Refining a nanobody against a BON domain protein

The starting design is a 113-residue nanobody that lies across the strands of a BON domain-containing protein from an Armatimonadota bacterium, using its framework as well as its CDR loops. All structures here are computed, and each change in binding comes from a prediction model's rating of the interface, not from measurement.

Target sequence: MHKLRDKAITDIVRSRLSEDQDTSGQTIDVTVTEGDLFLVGWCDSTDQKISAVRIAKGAHGVRTVINNIRVRPAPRQSI

Starting nanobody: QVQLVESGGGLVQPGRSLRLSCAASGYTLSGELVAWYRQAPGKQRELVASILGDDMTNYADSVKGRFTISRDNGKNTVYLQMNSLKPEDTAVYYCNVPAGNYWGQGTQVTVSS

Modelled complex:
Amino acid sequence: MHKLRDKAITDIVRSRLSEDQDTSGQTIDVTVTEGDLFLVGWCDSTDQKISAVRIAKGAHGVRTVINNIRVRPAPRQSI
Amino acid sequence: QVQLVESGGGLVQPGRSLRLSCAASGYTLSGELVAWYRQAPGKQRELVASILGDDMTNYADSVKGRFTISRDNGKNTVYLQMNSLKPEDTAVYYCNVPAGNYWGQGTQVTVSS
């Protein structure tokens, strides 16, 4: 029962992240355990991270969102 | 074959401390997301703390400031330091690796006069 519910939440949130302009191009993985949703991965900005958390919190059946998203460091240094 | 083994539980008085250990075999914990859950009788299992990598930690509001999750990658082990224990912390504590859906058998923590 809980495994099926956790899978359904995972699938919904992954779909919503892939559809949203802020999160669709980012490397964000979703794992759900006991209704607790873990976001793991990387994005390019804090705004994109905020969007991912908002999308996850909006999914039915999520009891907690754990934000483990990292913001990528600058791609190159200025001389 | 993956095995998670919790240890360090026991009976303690309120205000005391315990340290739980979760040792893994057949799976490398380094870099992985690892969580501690607890379940009190008649309640749902609840997330207590999680750690990703060396320093990305999260805590339930009820344990913030009292509990600390950490890891020792050389021992393939994750810890839960539990300070200022309360009767409400009484539960079976489980180690969990969400990515693989791996669970230990649990260790009992009882906080009572």

Numbering runs sequentially along each chain, not by an antibody scheme. The nanobody's Leu33, Leu47 and Pro98 gather around target Phe38. On one side, CDR2 covers target Val40, Ile66, Asn68 and Arg70. On the other, framework Tyr37, Arg45 and Trp103 meet a polar patch formed by target Thr33, Glu34, Asp36 and Arg63. All mutations are in the nanobody, and each variant is built from and compared with the best design so far, called the reference.

The first variant is p.Leu52Tyr/p.Asn96His. Leu52 in CDR2 rests on target Val40 and Asn68, while Asn96 in CDR3 only grazes target Thr33. The pair is predicted to be beneficial and becomes the reference. Tyr52 keeps the same partners, and His96 presses against Thr33 and hydrogen-bonds to it. Nanobody Arg45 gains a salt bridge to target Glu34, though Tyr37 and Trp103 give up some contacts. Either the broader ring or the new bonds could account for the gain.

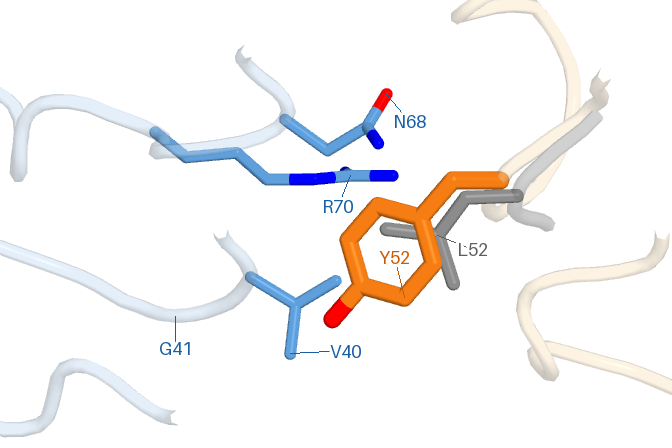
The p.Leu52Tyr site, with the old side chain in gray, the new one in orange, and target Val40, Gly41, Asn68 and Arg70 in blue. Here and below, any dashes link polar atoms that lie close in one sampled model; the description keeps to bonds found in a majority of the models.

In p.Tyr52Gln/p.Gly53Leu, that tyrosine is replaced along with a glycine that brushes target Arg70. This variant is far inferior by the score. Gln52 still meets target Val40 and Asn68, and Leu53 leans on Arg70, so the contacts alone do not explain the drop.

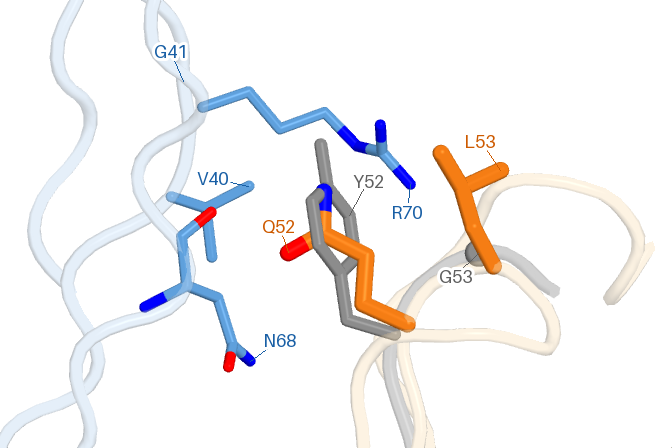
Mutations p.Tyr52Gln/p.Gly53Leu beside target Val40, Asn68 and Arg70.

Pro98 in CDR3 sits against target Phe38, and p.Pro98Lys makes it long and charged. The prediction is strongly deleterious. Lys98 leaves the ring to hydrogen-bond with target Thr33, while nanobody His96 loses its own bond there. A salt bridge gained between nanobody Asp55 and target Arg70 apparently cannot compensate.

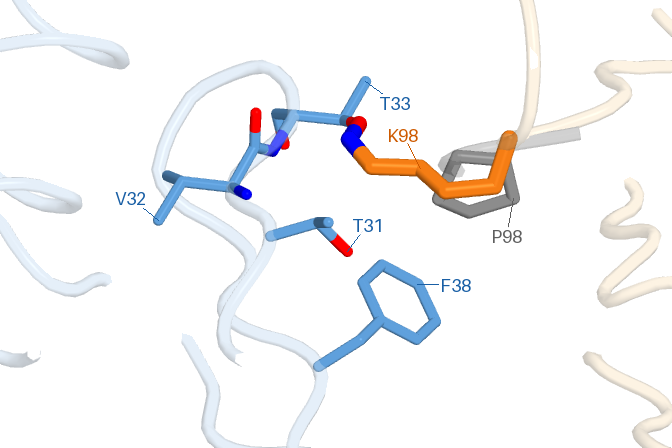
The p.Pro98Lys site with target Thr31, Thr33 and Phe38.

Next, p.Asn58Tyr replaces a CDR2 residue that touches target Ile66 and hydrogen-bonds to target Asn68. Superior by the score, this variant takes over as the reference. Tyr58 gives up the bond but spans target Thr64 and Ile66, and nanobody Leu47 now reaches target Asp36. Covering these branched side chains with a ring is probably worth more than the polar contact.

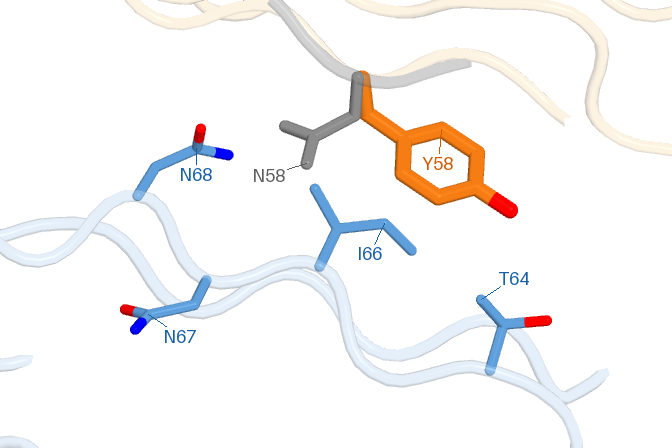
Mutation p.Asn58Tyr near target Thr64, Ile66 and Asn68.

With p.Gly53Glu, an acid replaces the glycine at the fringe of target Arg70. The change is predicted to be neutral and is not kept. Glu53 hardly reaches the arginine, a reminder that nearby opposite charges need not form a salt bridge.

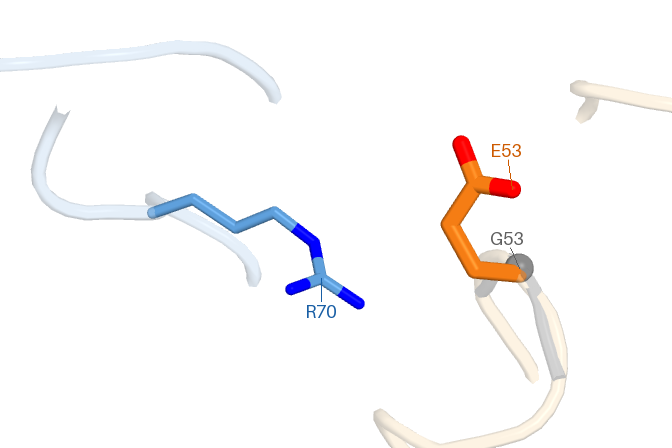
The p.Gly53Glu site and target Arg70.

The same glycine becomes a branched hydrophobic residue in p.Gly53Val. This variant is level with the reference, which stays. Val53 settles against target Arg70, nanobody Asp54 forms a salt bridge with that arginine, and nanobody Leu33 reaches target Asn68. Added contacts do not always improve a design.

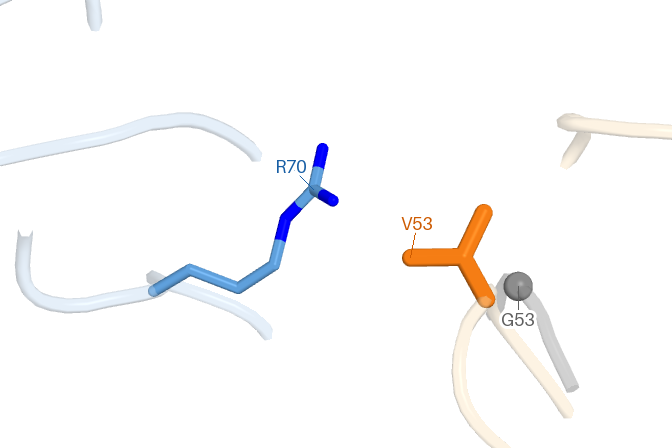
Mutation p.Gly53Val beside target Arg70.

Variant p.Pro98Tyr puts an aromatic ring in place of the proline on target Phe38. It is predicted to be highly deleterious. Tyr98 lies against target Thr31 instead of Phe38, and nanobody Tyr37 loses its packing with target Thr33 and Asp36. As with lysine, the larger side chain seems unable to occupy proline's niche.

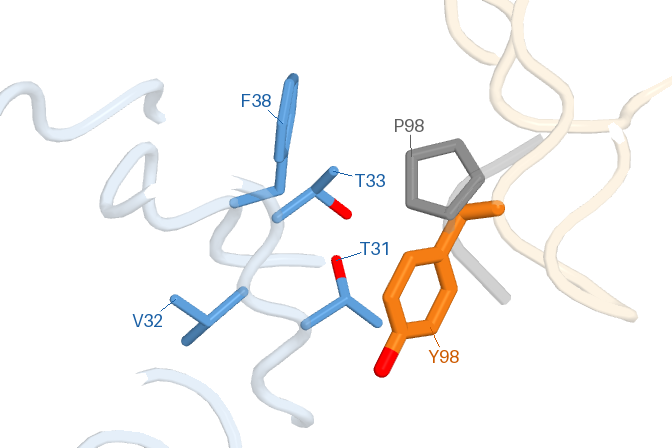
The p.Pro98Tyr site among target Thr31, Thr33 and Phe38.

In p.Leu33Gln/p.Tyr58Asn, amides replace the CDR1 leucine on target Phe38 and the tyrosine on target Thr64 and Ile66. The result is inferior by the score. Gln33 stays on Phe38 and both new residues hydrogen-bond to target Asn68, but the Thr64 contact disappears. Undoing the earlier gain at position 58 is a likely cause, leaving the glutamine's effect unknown.

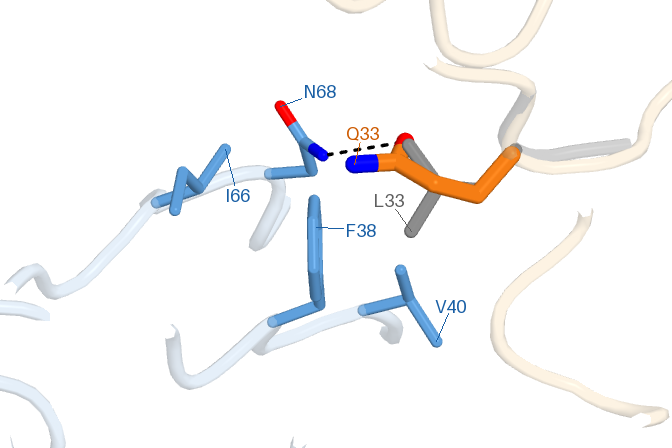
Mutation p.Leu33Gln with target Phe38, Val40, Ile66 and Asn68.

His96, which both touches and hydrogen-bonds to target Thr33, is exchanged in p.His96Lys. The predicted effect is severely deleterious. Lys96 makes the same kinds of contact, while nanobody Tyr37 shifts its packing from target Asp36 to Glu34. This explains little, though confining a flexible, charged chain may be costly.

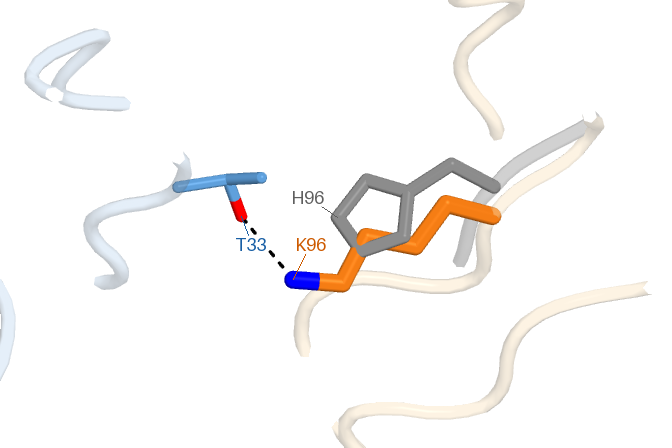
The p.His96Lys site next to target Thr33.

Variant p.Ser50Trp/p.Tyr58His alters a CDR2 serine that skims target Phe38 and Ile66, plus the tyrosine over target Thr64 and Ile66. By the score it is greatly inferior. The nanobody can no longer be placed reliably, so no new contacts can be read. Tryptophan may be too bulky here, but losing Tyr58 could also matter.

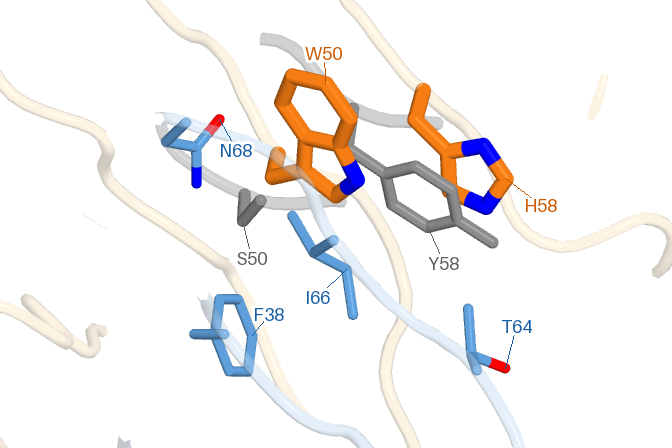
Mutations p.Ser50Trp/p.Tyr58His with target Phe38, Thr64, Ile66 and Asn68.

The pair p.Leu33Val/p.Thr57Ile shortens the leucine on target Phe38 and changes a CDR2 threonine that has no consistent target partner. It is predicted to be beneficial, and both mutations enter the reference. Val33 still touches Phe38, and Ile57 finds no lasting contact. The contacts offer no explanation, and neither mutation can be credited alone.

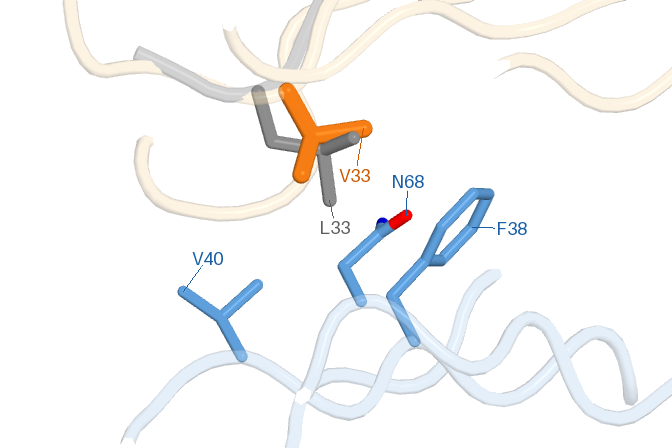
The p.Leu33Val site near target Phe38, Val40 and Asn68.

In p.Ser50Arg/p.Tyr58His, arginine replaces the serine near target Phe38 and Ile66, and histidine replaces the tyrosine on target Thor64 and Ile66. The combination is predicted to be strongly deleterious. No dependable binding arrangement emerges, perhaps because a large charged group fits poorly against this hydrophobic patch.

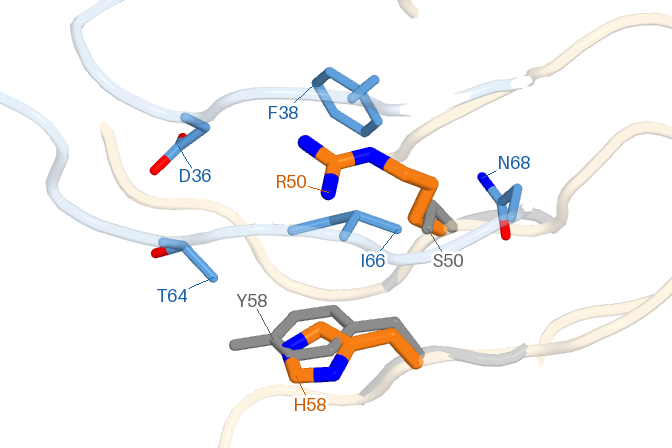
Variant p.Ser50Arg/p.Tyr58His overlaid on the reference pose, with target Asp36, Phe38, Thr64 and Ile66.

Variant p.Tyr52Asn/p.Ala99Trp shrinks the tyrosine on target Val40 and Asn68 and enlarges a CDR3 alanine that just reaches target Thr31. It proves inferior by the score. Asn52 retains Asn68 but loses Val40, while Trp99 stays marginal to Thr31. Uncovering the valine is a plausible cost.

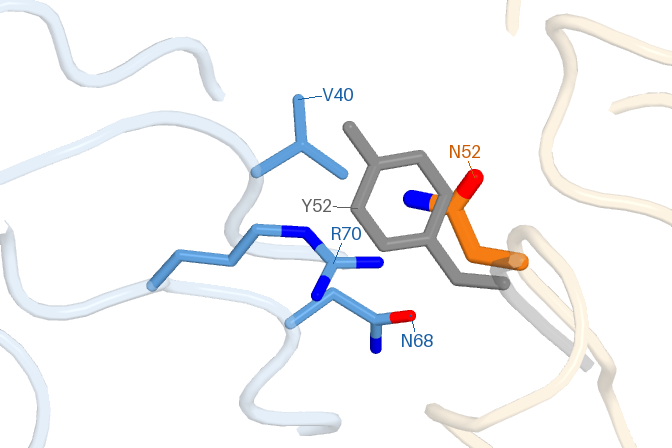
Mutation p.Tyr52Asn beside target Val40, Asn68 and Arg70.

On its own, p.Ala99Pro stiffens the loop at that alanine near target Thr31. The prediction is neutral, and the reference stands. Pro99 makes the same glancing contact, suggesting that this position contributes little.

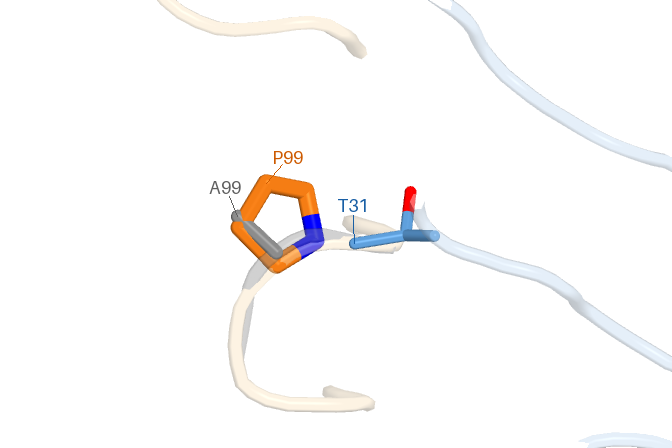
The p.Ala99Pro site and target Thr31.

With p.Tyr52Ser/p.Gly53Pro, the ring over target Val40 and Asn68 and the glycine near target Arg70 both change. The variant is far inferior by the score. Ser52 touches only Asn68, and Pro53 has no stable partner, although nanobody Asp54 now meets Arg70. Loss of the ring may again contribute, and proline may strain the turn.

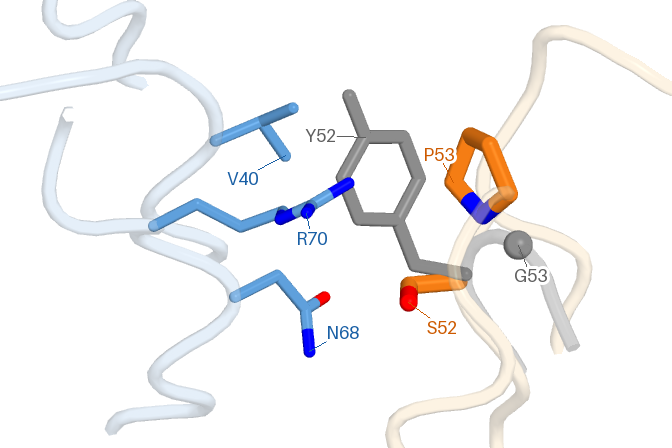
Mutations p.Tyr52Ser/p.Gly53Pro near target Val40, Asn68 and Arg70.

Ala35 in CDR1 lies just within reach of target Phe38, and p.Ala35Met lengthens it. This is predicted to be highly deleterious. Met35 presses on Phe38, but nanobody Pro98 loses its contact with the ring. The methionine appears to crowd an already occupied site.

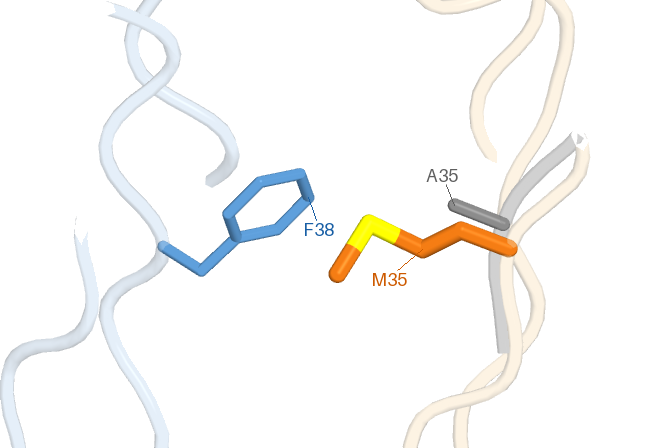
The p.Ala35Met site facing target Phe38.

Variant p.Ser50Arg/p.Ala99Leu enlarges the serine bordering target Phe38 and Ile66 and the alanine bordering target Thr31. It is greatly inferior by the score, and its placement on the target is uncertain. Tyr58 is intact here and position 99 tolerates proline, so suspicion falls on bulk at position 50, although that change is never tested alone.

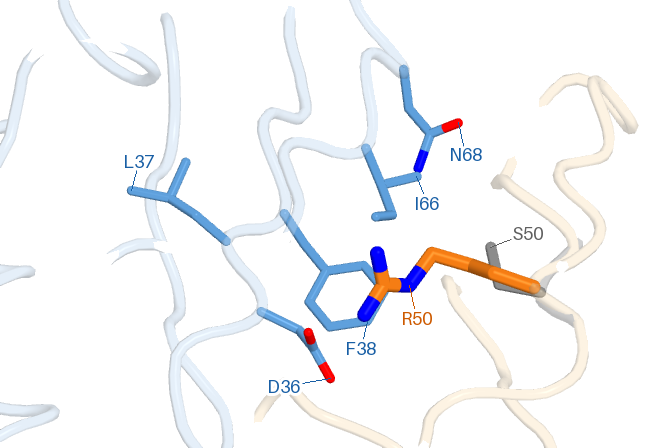
Mutation p.Ser50Arg overlaid on the reference pose, with target Asp36, Phe38, Ile66 and Asn68.

In p.Asp54Pro, proline replaces a CDR2 aspartate with no persistent target contact. The mutation is predicted to be neutral and is not carried forward. Pro54 also stays clear of the target, which probably explains the tolerance.

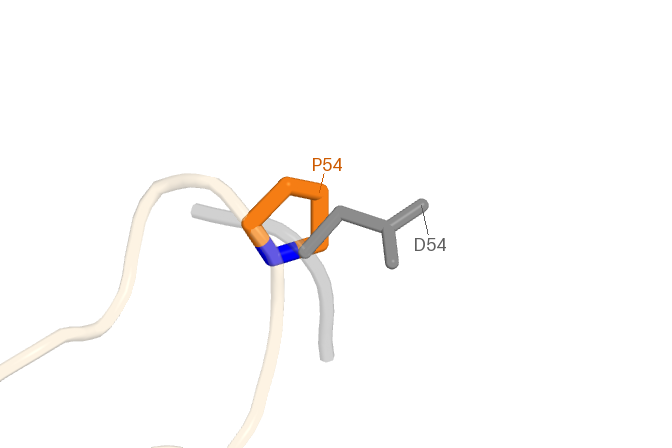
The p.Asp54Pro site, with no target residue close enough to draw.

The best design overall carries p.Leu33Val/p.Leu52Tyr/p.Thr57Ile/p.Asn58Tyr/p.Asn96His. It is far superior to the start by the score, and its interface is predicted with confidence.

Final nanobody: QVQLVESGGGLVQPGRSLRLSCAASGYTLSGEVVAWYRQAPGKQRELVASIYGDDMIYYADSVKGRFTISRDNGKNTVYLQMNSLKPEDTAVYYCHVPAGNYWGQGTQVTVSS

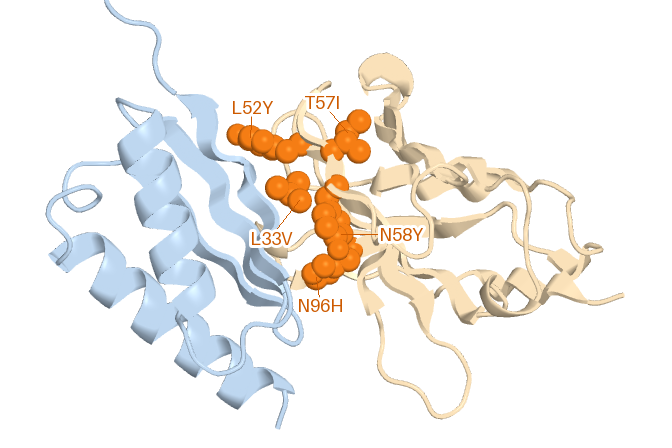
The final complex, with the target in pale blue, the nanobody in pale orange, and side chains that differ from the start as orange spheres.

Against this target, the predictions favor a close hydrophobic fit around its Phe38, supplied by nanobody Val33, Leu47 and Pro98, with small residues at positions 35 and 50. They favor aromatic rings in CDR2, with Tyr52 over target Val40 and Asn68, and Tyr58 over target Thr64 and Ile66. Nearby, nanobody Met56 covers target Asn68 and Arg70, and nanobody Asp55 pairs with that arginine. On the polar side, the preferred design bonds His96 to target Thr33, Tyr37 to target Asp36, and Arg45 to target Glu34 and Arg63, with its Trp103 resting on Thr33.

The predictions argue against bulk at nanobody positions 35, 98 and probably 50, against lysine at 96, and against trading either CDR2 tyrosine for a smaller polar residue. Positions 53, 54 and 99 accept the single substitutions tried, but with no predicted gain.